Mutating a minibinder against Staphylococcus aureus Ebh

The target is the extracellular matrix-binding protein Ebh of Staphylococcus aureus.

Target sequence: MDANAINQIATQVTSTKNALDGTHNLTQAKQTATNAIDGATNLNKAQKDALKAQVTSAQRVANVTNIQQTANELNTAMGQLQHGIDDENTTKQTQNIVTLNKVRKLLMIKL

Starting minibinder sequence: DDDDDEEILEELVEEFFKLKDQIIETKKMIKKTKNPKVRALLKVGYKSYRSEFKEVFEEIKDVIGGKNEELLELIEEIYEETMN

Every structure and binding outcome here comes from computation, and none is measured.

1. Problem: Are the binder mutations E to A at position 6, E to K at 25 and M to K at 29 together expected to enhance or reduce affinity? Solution: They are expected to reduce it greatly, so the starting design remains the incumbent, the best so far. Binder position 6 loses target L107, while binder K29 gains a hydrogen bond to target Q80. Binder K25 still meets target L81 but gives up packing with I85 and a salt bridge to K92. The charge reversal is a plausible cause, though it is not isolated.

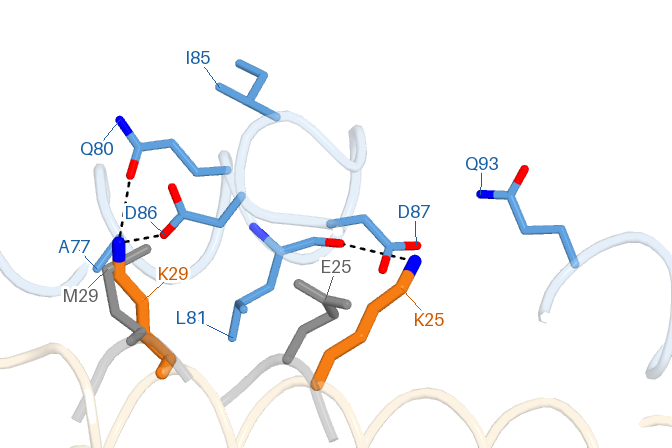
E to K at position 25 and M to K at 29 near target A77, Q80, L81 and I85, with old side chains gray, new ones orange and target residues blue. Only one of the repeated predictions is pictured each time, with dashes for its possible hydrogen bonds; a bond that most other predictions lack is treated as absent in the text.

2. Problem: How does a variant with E to D at position 25, M to Q at 29 and N to I at 68 compare with the incumbent? Solution: It probably underperforms by a wide margin. Binder D25 keeps the salt bridge to target K92, but binder positions 21 and 25 both lose target I85. Position 29 loses target Q80, and position 68 shifts from target L106 to L107 and K110. The shorter aspartate may lack the necessary reach, although any of these mutations could contribute.

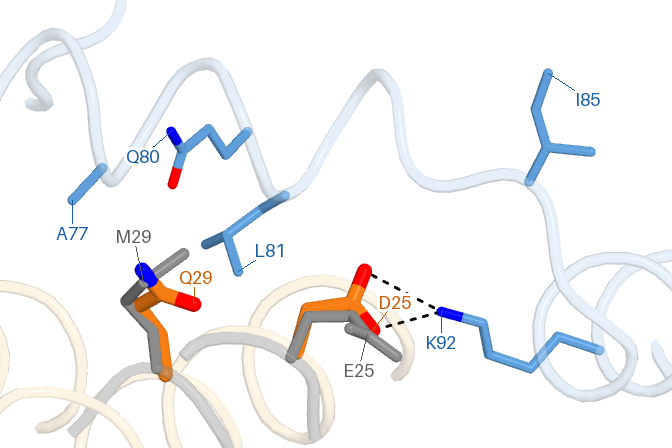
E to D at position 25 and M to Q at 29, with target A77, Q80, L81, I85 and K92.

3. Problem: What does V to A at position 44 do to affinity? Solution: It sharply reduces predicted affinity. V44, on the binder's second helix, rests against target A46, and the alanine variant yields no reliable bound structure. The two missing methyl groups may be needed to fill space opposite such a small partner.

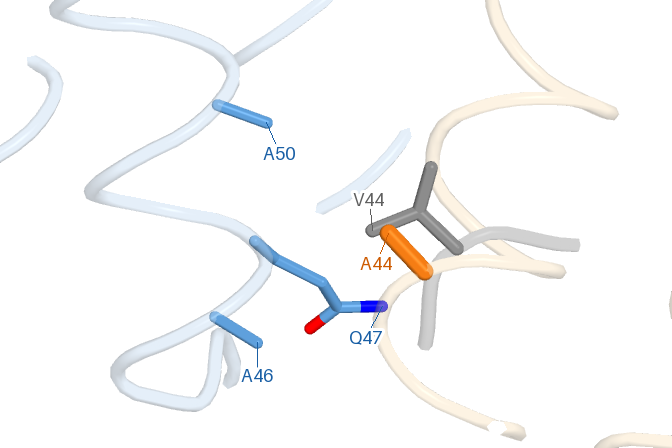
V to A at position 44, with target A46, Q47 and A50.

4. Problem: What is the binding consequence of D to V at position 21? Solution: Predicted binding is reduced. Either side chain reaches target I85 from the binder's first helix. Elsewhere, binder Y49 loses target N44, binder L74 trades target T99 for K102, and contacts form with target L106 and L107. These mixed changes do not explain the decline, though the site may prefer a polar group.

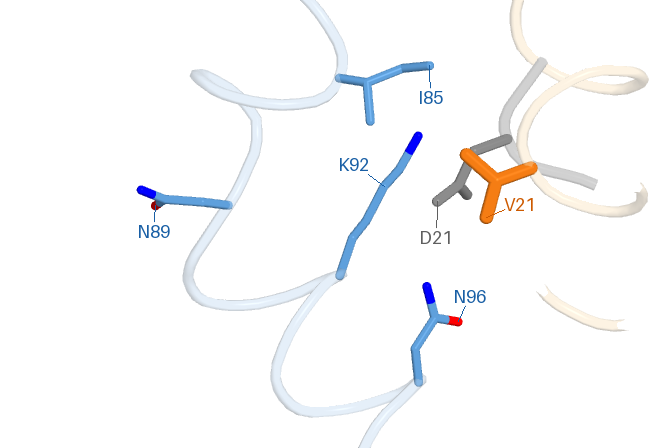
D to V at position 21, with target I85, N89, K92 and N96.

5. Problem: Would T to V at position 26 disrupt binding? Solution: No, modelled binding looks undisturbed, and the incumbent stays. Both residues lie against target L81. They are similar in size and branching, so exchanging a hydroxyl for a methyl apparently matters little here.

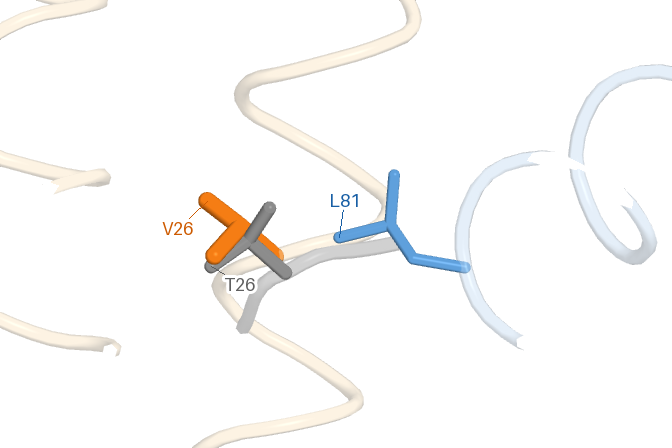
T to V at position 26, with target L81.

6. Problem: Should F to Q at position 17, E to Y at 25 and S to T at 48 enhance or reduce affinity? Solution: A large reduction is expected. In the incumbent, F17 lies against target N96 and T99, E25 engages target L81, I85 and K92, and S48 grazes target N44 and A46. The variant cannot be placed on the target with confidence, so its contacts are unknown and no single mutation can be blamed.

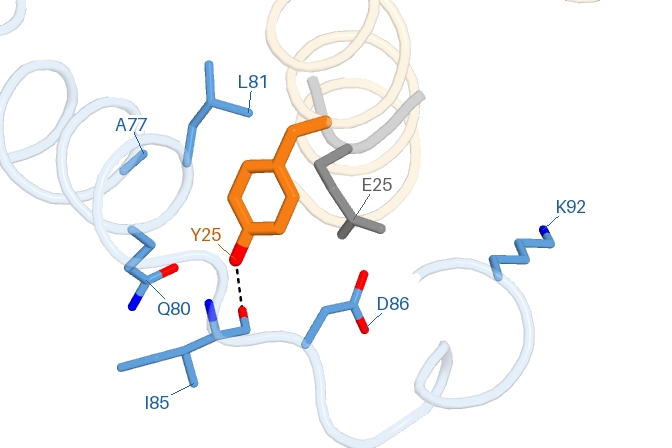
E to Y at position 25, with target residues including L81, I85 and K92.

7. Problem: How does a variant with Q to M at position 22, K to L at 37 and L to I at 41 fare against the incumbent? Solution: It probably underperforms. Positions 22 and 37 go from marginal contact to packing, the former with target L81, Q82 and I85, the latter with target Q54 and T70. However, position 41 loses its backbone hydrogen bond to target Q47, and binder N35 loses its hydrogen bond to target E73. The added hydrophobic contact may not repay those losses.

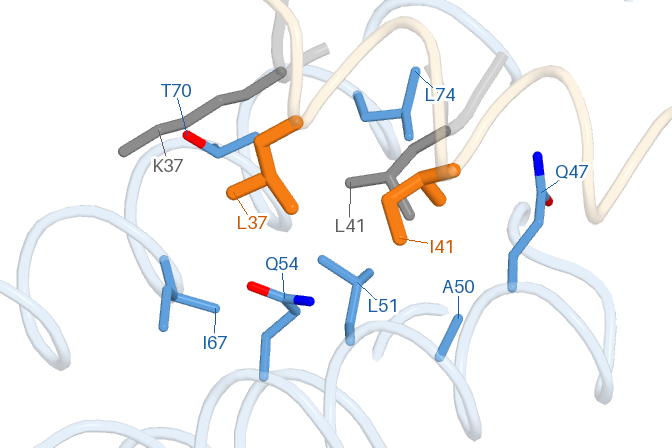
K to L at position 37 and L to I at 41, with target Q47, A50, L51, Q54, T70 and L74.

8. Problem: What does T to L at position 26 do to affinity? Solution: It raises predicted affinity, and this variant becomes the incumbent. Binder T26 sits against target L81, whereas L26 only brushes target M78 and L81, so direct contact does not explain the gain. Binder E25 now reaches target G84, and binder V44 reaches target Q47. Leucine, longer than threonine or valine and more favorable in a helix, may help seat the surrounding interface.

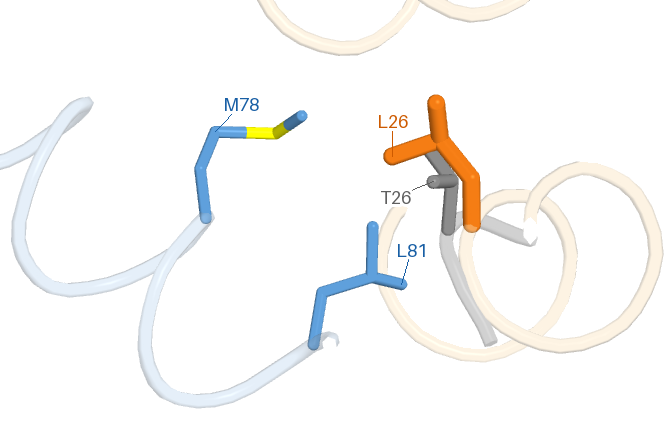
T to L at position 26, with target M78 and L81.

9. Problem: What follows for binding from F to Y at position 17, K to N at 20 and V to I at 38? Solution: Predicted binding is essentially unaltered, and the variant is not kept. Either ring at position 17 meets target T99 and L100, while position 20 loses a faint contact with target N96. Binder I38 adds target T70 and E73, perhaps offsetting the lost contacts of binder N35 with target E73 and binder Y49 with target M78.

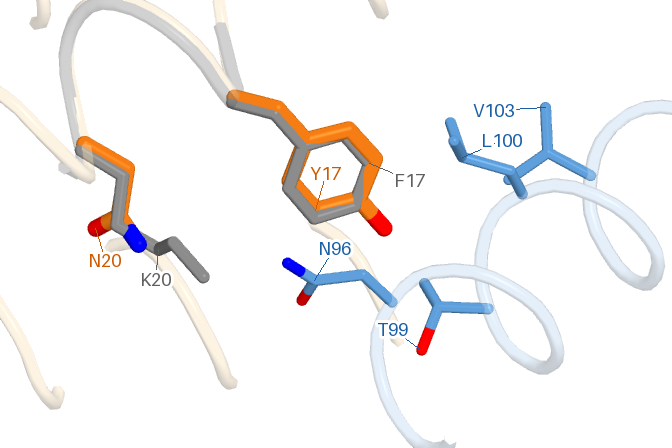
F to Y at position 17 and K to N at 20, with target N96, T99, L100 and V103.

10. Problem: Would E to N at position 25, K to V at 28 and K to H at 37 disrupt binding? Solution: Yes, severe disruption is predicted. Binder N25 forms hydrogen bonds to target N89 and the L81 backbone but no longer reaches G84 or I85. Valine at position 28 removes the incumbent's salt bridge to target E88, while position 37 still just skims target T70. The new hydrogen bonds seem a poor exchange for the lost packing and charge pairing.

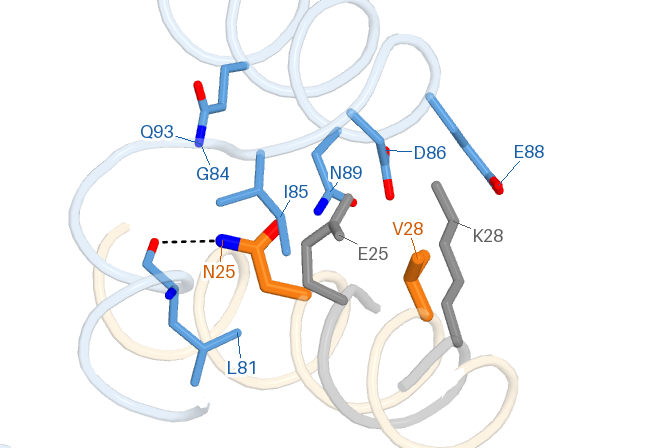
E to N at position 25 and K to V at 28, with target L81, G84, I85, E88 and N89.

11. Problem: Are E to K at position 14, F to L at 17 and L to M at 42 expected to enhance or reduce affinity? Solution: They are expected to enhance it, and all three pass into the new incumbent. Position 14, lacking a steady partner before, now lies against target L100, despite the like charge of R104 nearby. Position 17 keeps target T99 and swaps L100 for N96, while position 42 loosens on target L74 and leaves M78. Binder E10, D21 and E25 gain contacts with target R104, N96 and K92 respectively. The first helix may therefore fit better, but no mutation can be credited alone.

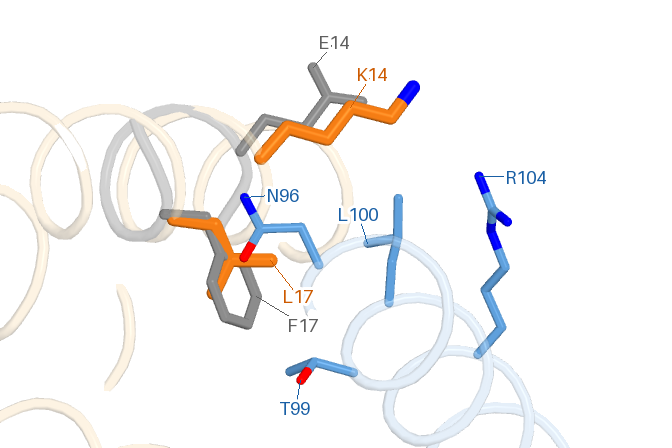
E to K at position 14 and F to L at 17, with target N96, T99, L100 and R104.

12. Problem: How does a variant with E to K at position 6, E to F at 25 and M to I at 42 compare with the incumbent? Solution: It probably falls far short. Binder K6 adds a hydrogen bond to the backbone of target L107, and binder I42 settles against target L74. Binder F25, however, loses target I85 and the K92 salt bridge and scarcely reaches L81. A rigid, uncharged ring seems a poor substitute for glutamate here.

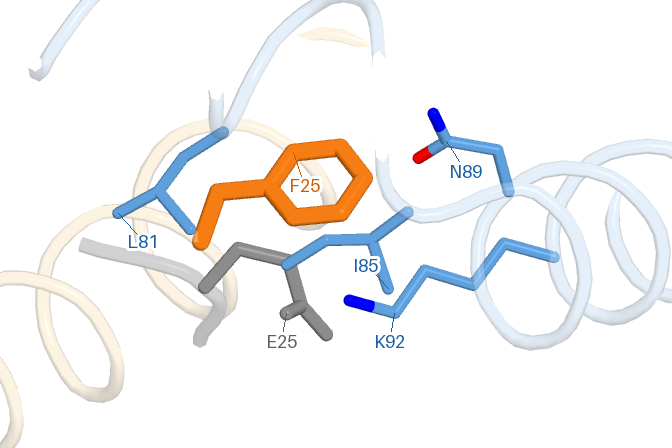
E to F at position 25, with target L81, I85, N89 and K92.

13. Problem: What does N to H at position 68 do to affinity? Solution: It leaves predicted affinity about the same, so the incumbent stands. In a binder loop, N68 hydrogen bonds to the backbone of target L106 and touches K110. Histidine leans on target L107 instead, apparently an even trade.

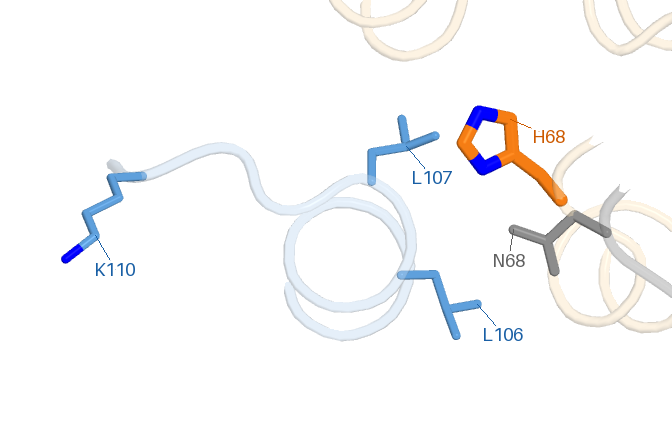
N to H at position 68, with target L106, L107 and K110.

14. Problem: What is the binding consequence of E to A at position 6, R to K at 39 and N to H at 68? Solution: Computed binding is about unchanged, and the mutations are not carried forward. Binder A6 keeps target L107 and adds I109, position 39 has no stable partner either way, and position 68 again moves to target L107. Glutamate at position 6 thus appears dispensable in this setting.

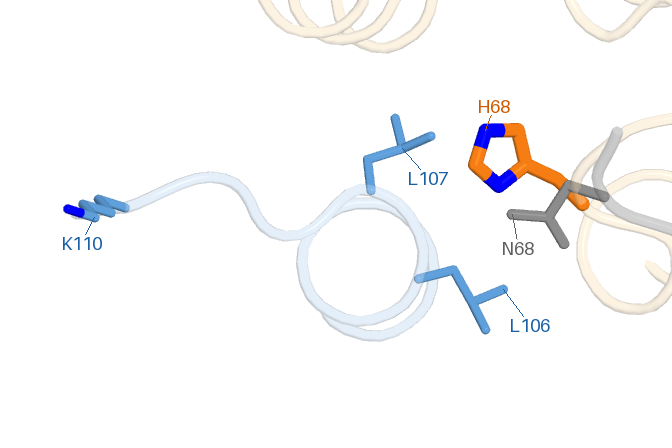
N to H at position 68, beside target L106, L107 and K110.

15. Problem: Would L to F at position 26 disrupt binding? Solution: Yes, modelled binding is strongly disrupted. In the current incumbent, L26 rests against target M78 and L81, and phenylalanine keeps both partners. Among shifts elsewhere, binder L9 loses target L107 and binder M29 loses target A77. The contacts hardly account for so large a drop, but the ring may be too bulky for a space that suits leucine.

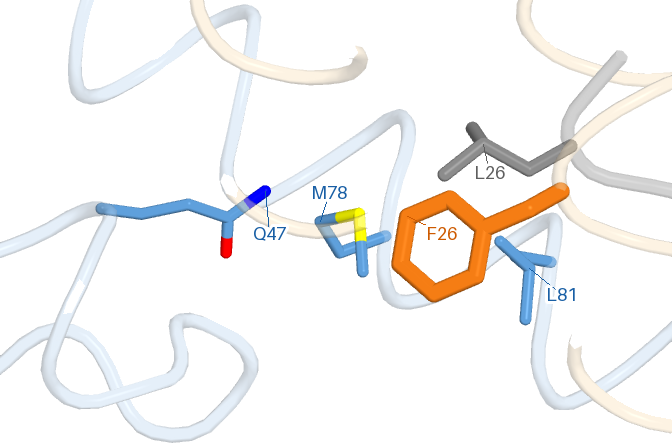
L to F at position 26, with target Q47, M78 and L81.

16. Problem: Should Q to K at position 22, M to L at 29 and N to H at 68 enhance or reduce affinity? Solution: They are expected to do neither, and the incumbent stays. Position 22 remains marginal, position 29 keeps target L81 while trading A77 for M78, and position 68 moves to target L107. A new salt bridge from binder K28 to target E88 may balance lost packing, such as that of binder L26 with target L81.

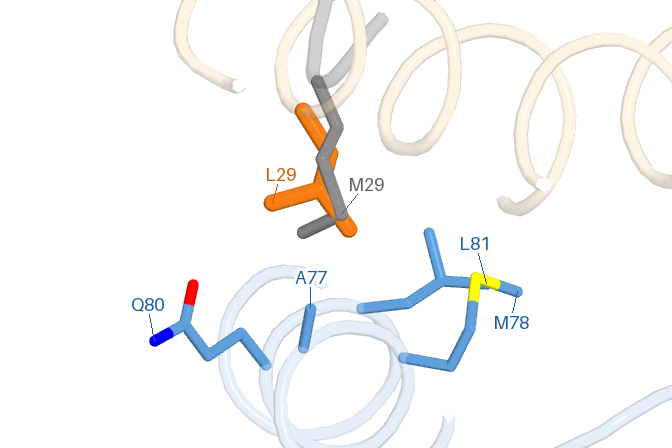
M to L at position 29, with target A77, M78, Q80 and L81.

The best design overall is variant 11, which is predicted to bind better than the start. It carries E to K at position 14, F to L at 17, T to L at 26 and L to M at 42.

Final sequence: DDDDDEEILEELVKEFLKLKDQIIELKKMIKKTKNPKVRALMKVGYKSYRSEFKEVFEEIKDVIGGKNEELLELIEEIYEETMN

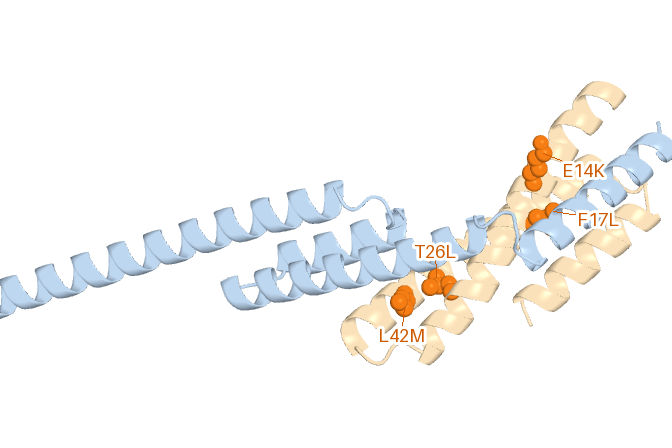
The final complex, with the target pale blue, the binder pale orange and side chains that differ from the start as orange spheres.

The predictions favor a binder whose first helix combines aliphatic packing with well-placed acids. Position 26, facing target M78 and L81, does best with leucine, ahead of the smaller threonine and valine. Glutamate at position 25 seems to supply both the reach for target I85 and the charge for K92: every variant replacing it fares far worse, although each carries other mutations too. Aspartate at position 21, which finally pairs with target K92 and N96, is favored over valine. Binder K14, L17 and M42 are supported only as a set.

On the second helix, the predictions favor keeping V44 against target A46 and, more tentatively, L41 against target Q47, L51 and L74. Binder positions 6 and 68 look more tolerant, accepting alanine and histidine respectively. The changes to avoid are shrinking position 44, putting phenylalanine at 26, replacing the acids at 21 and 25, and adding hydrophobic contact at the cost of existing hydrogen bonds.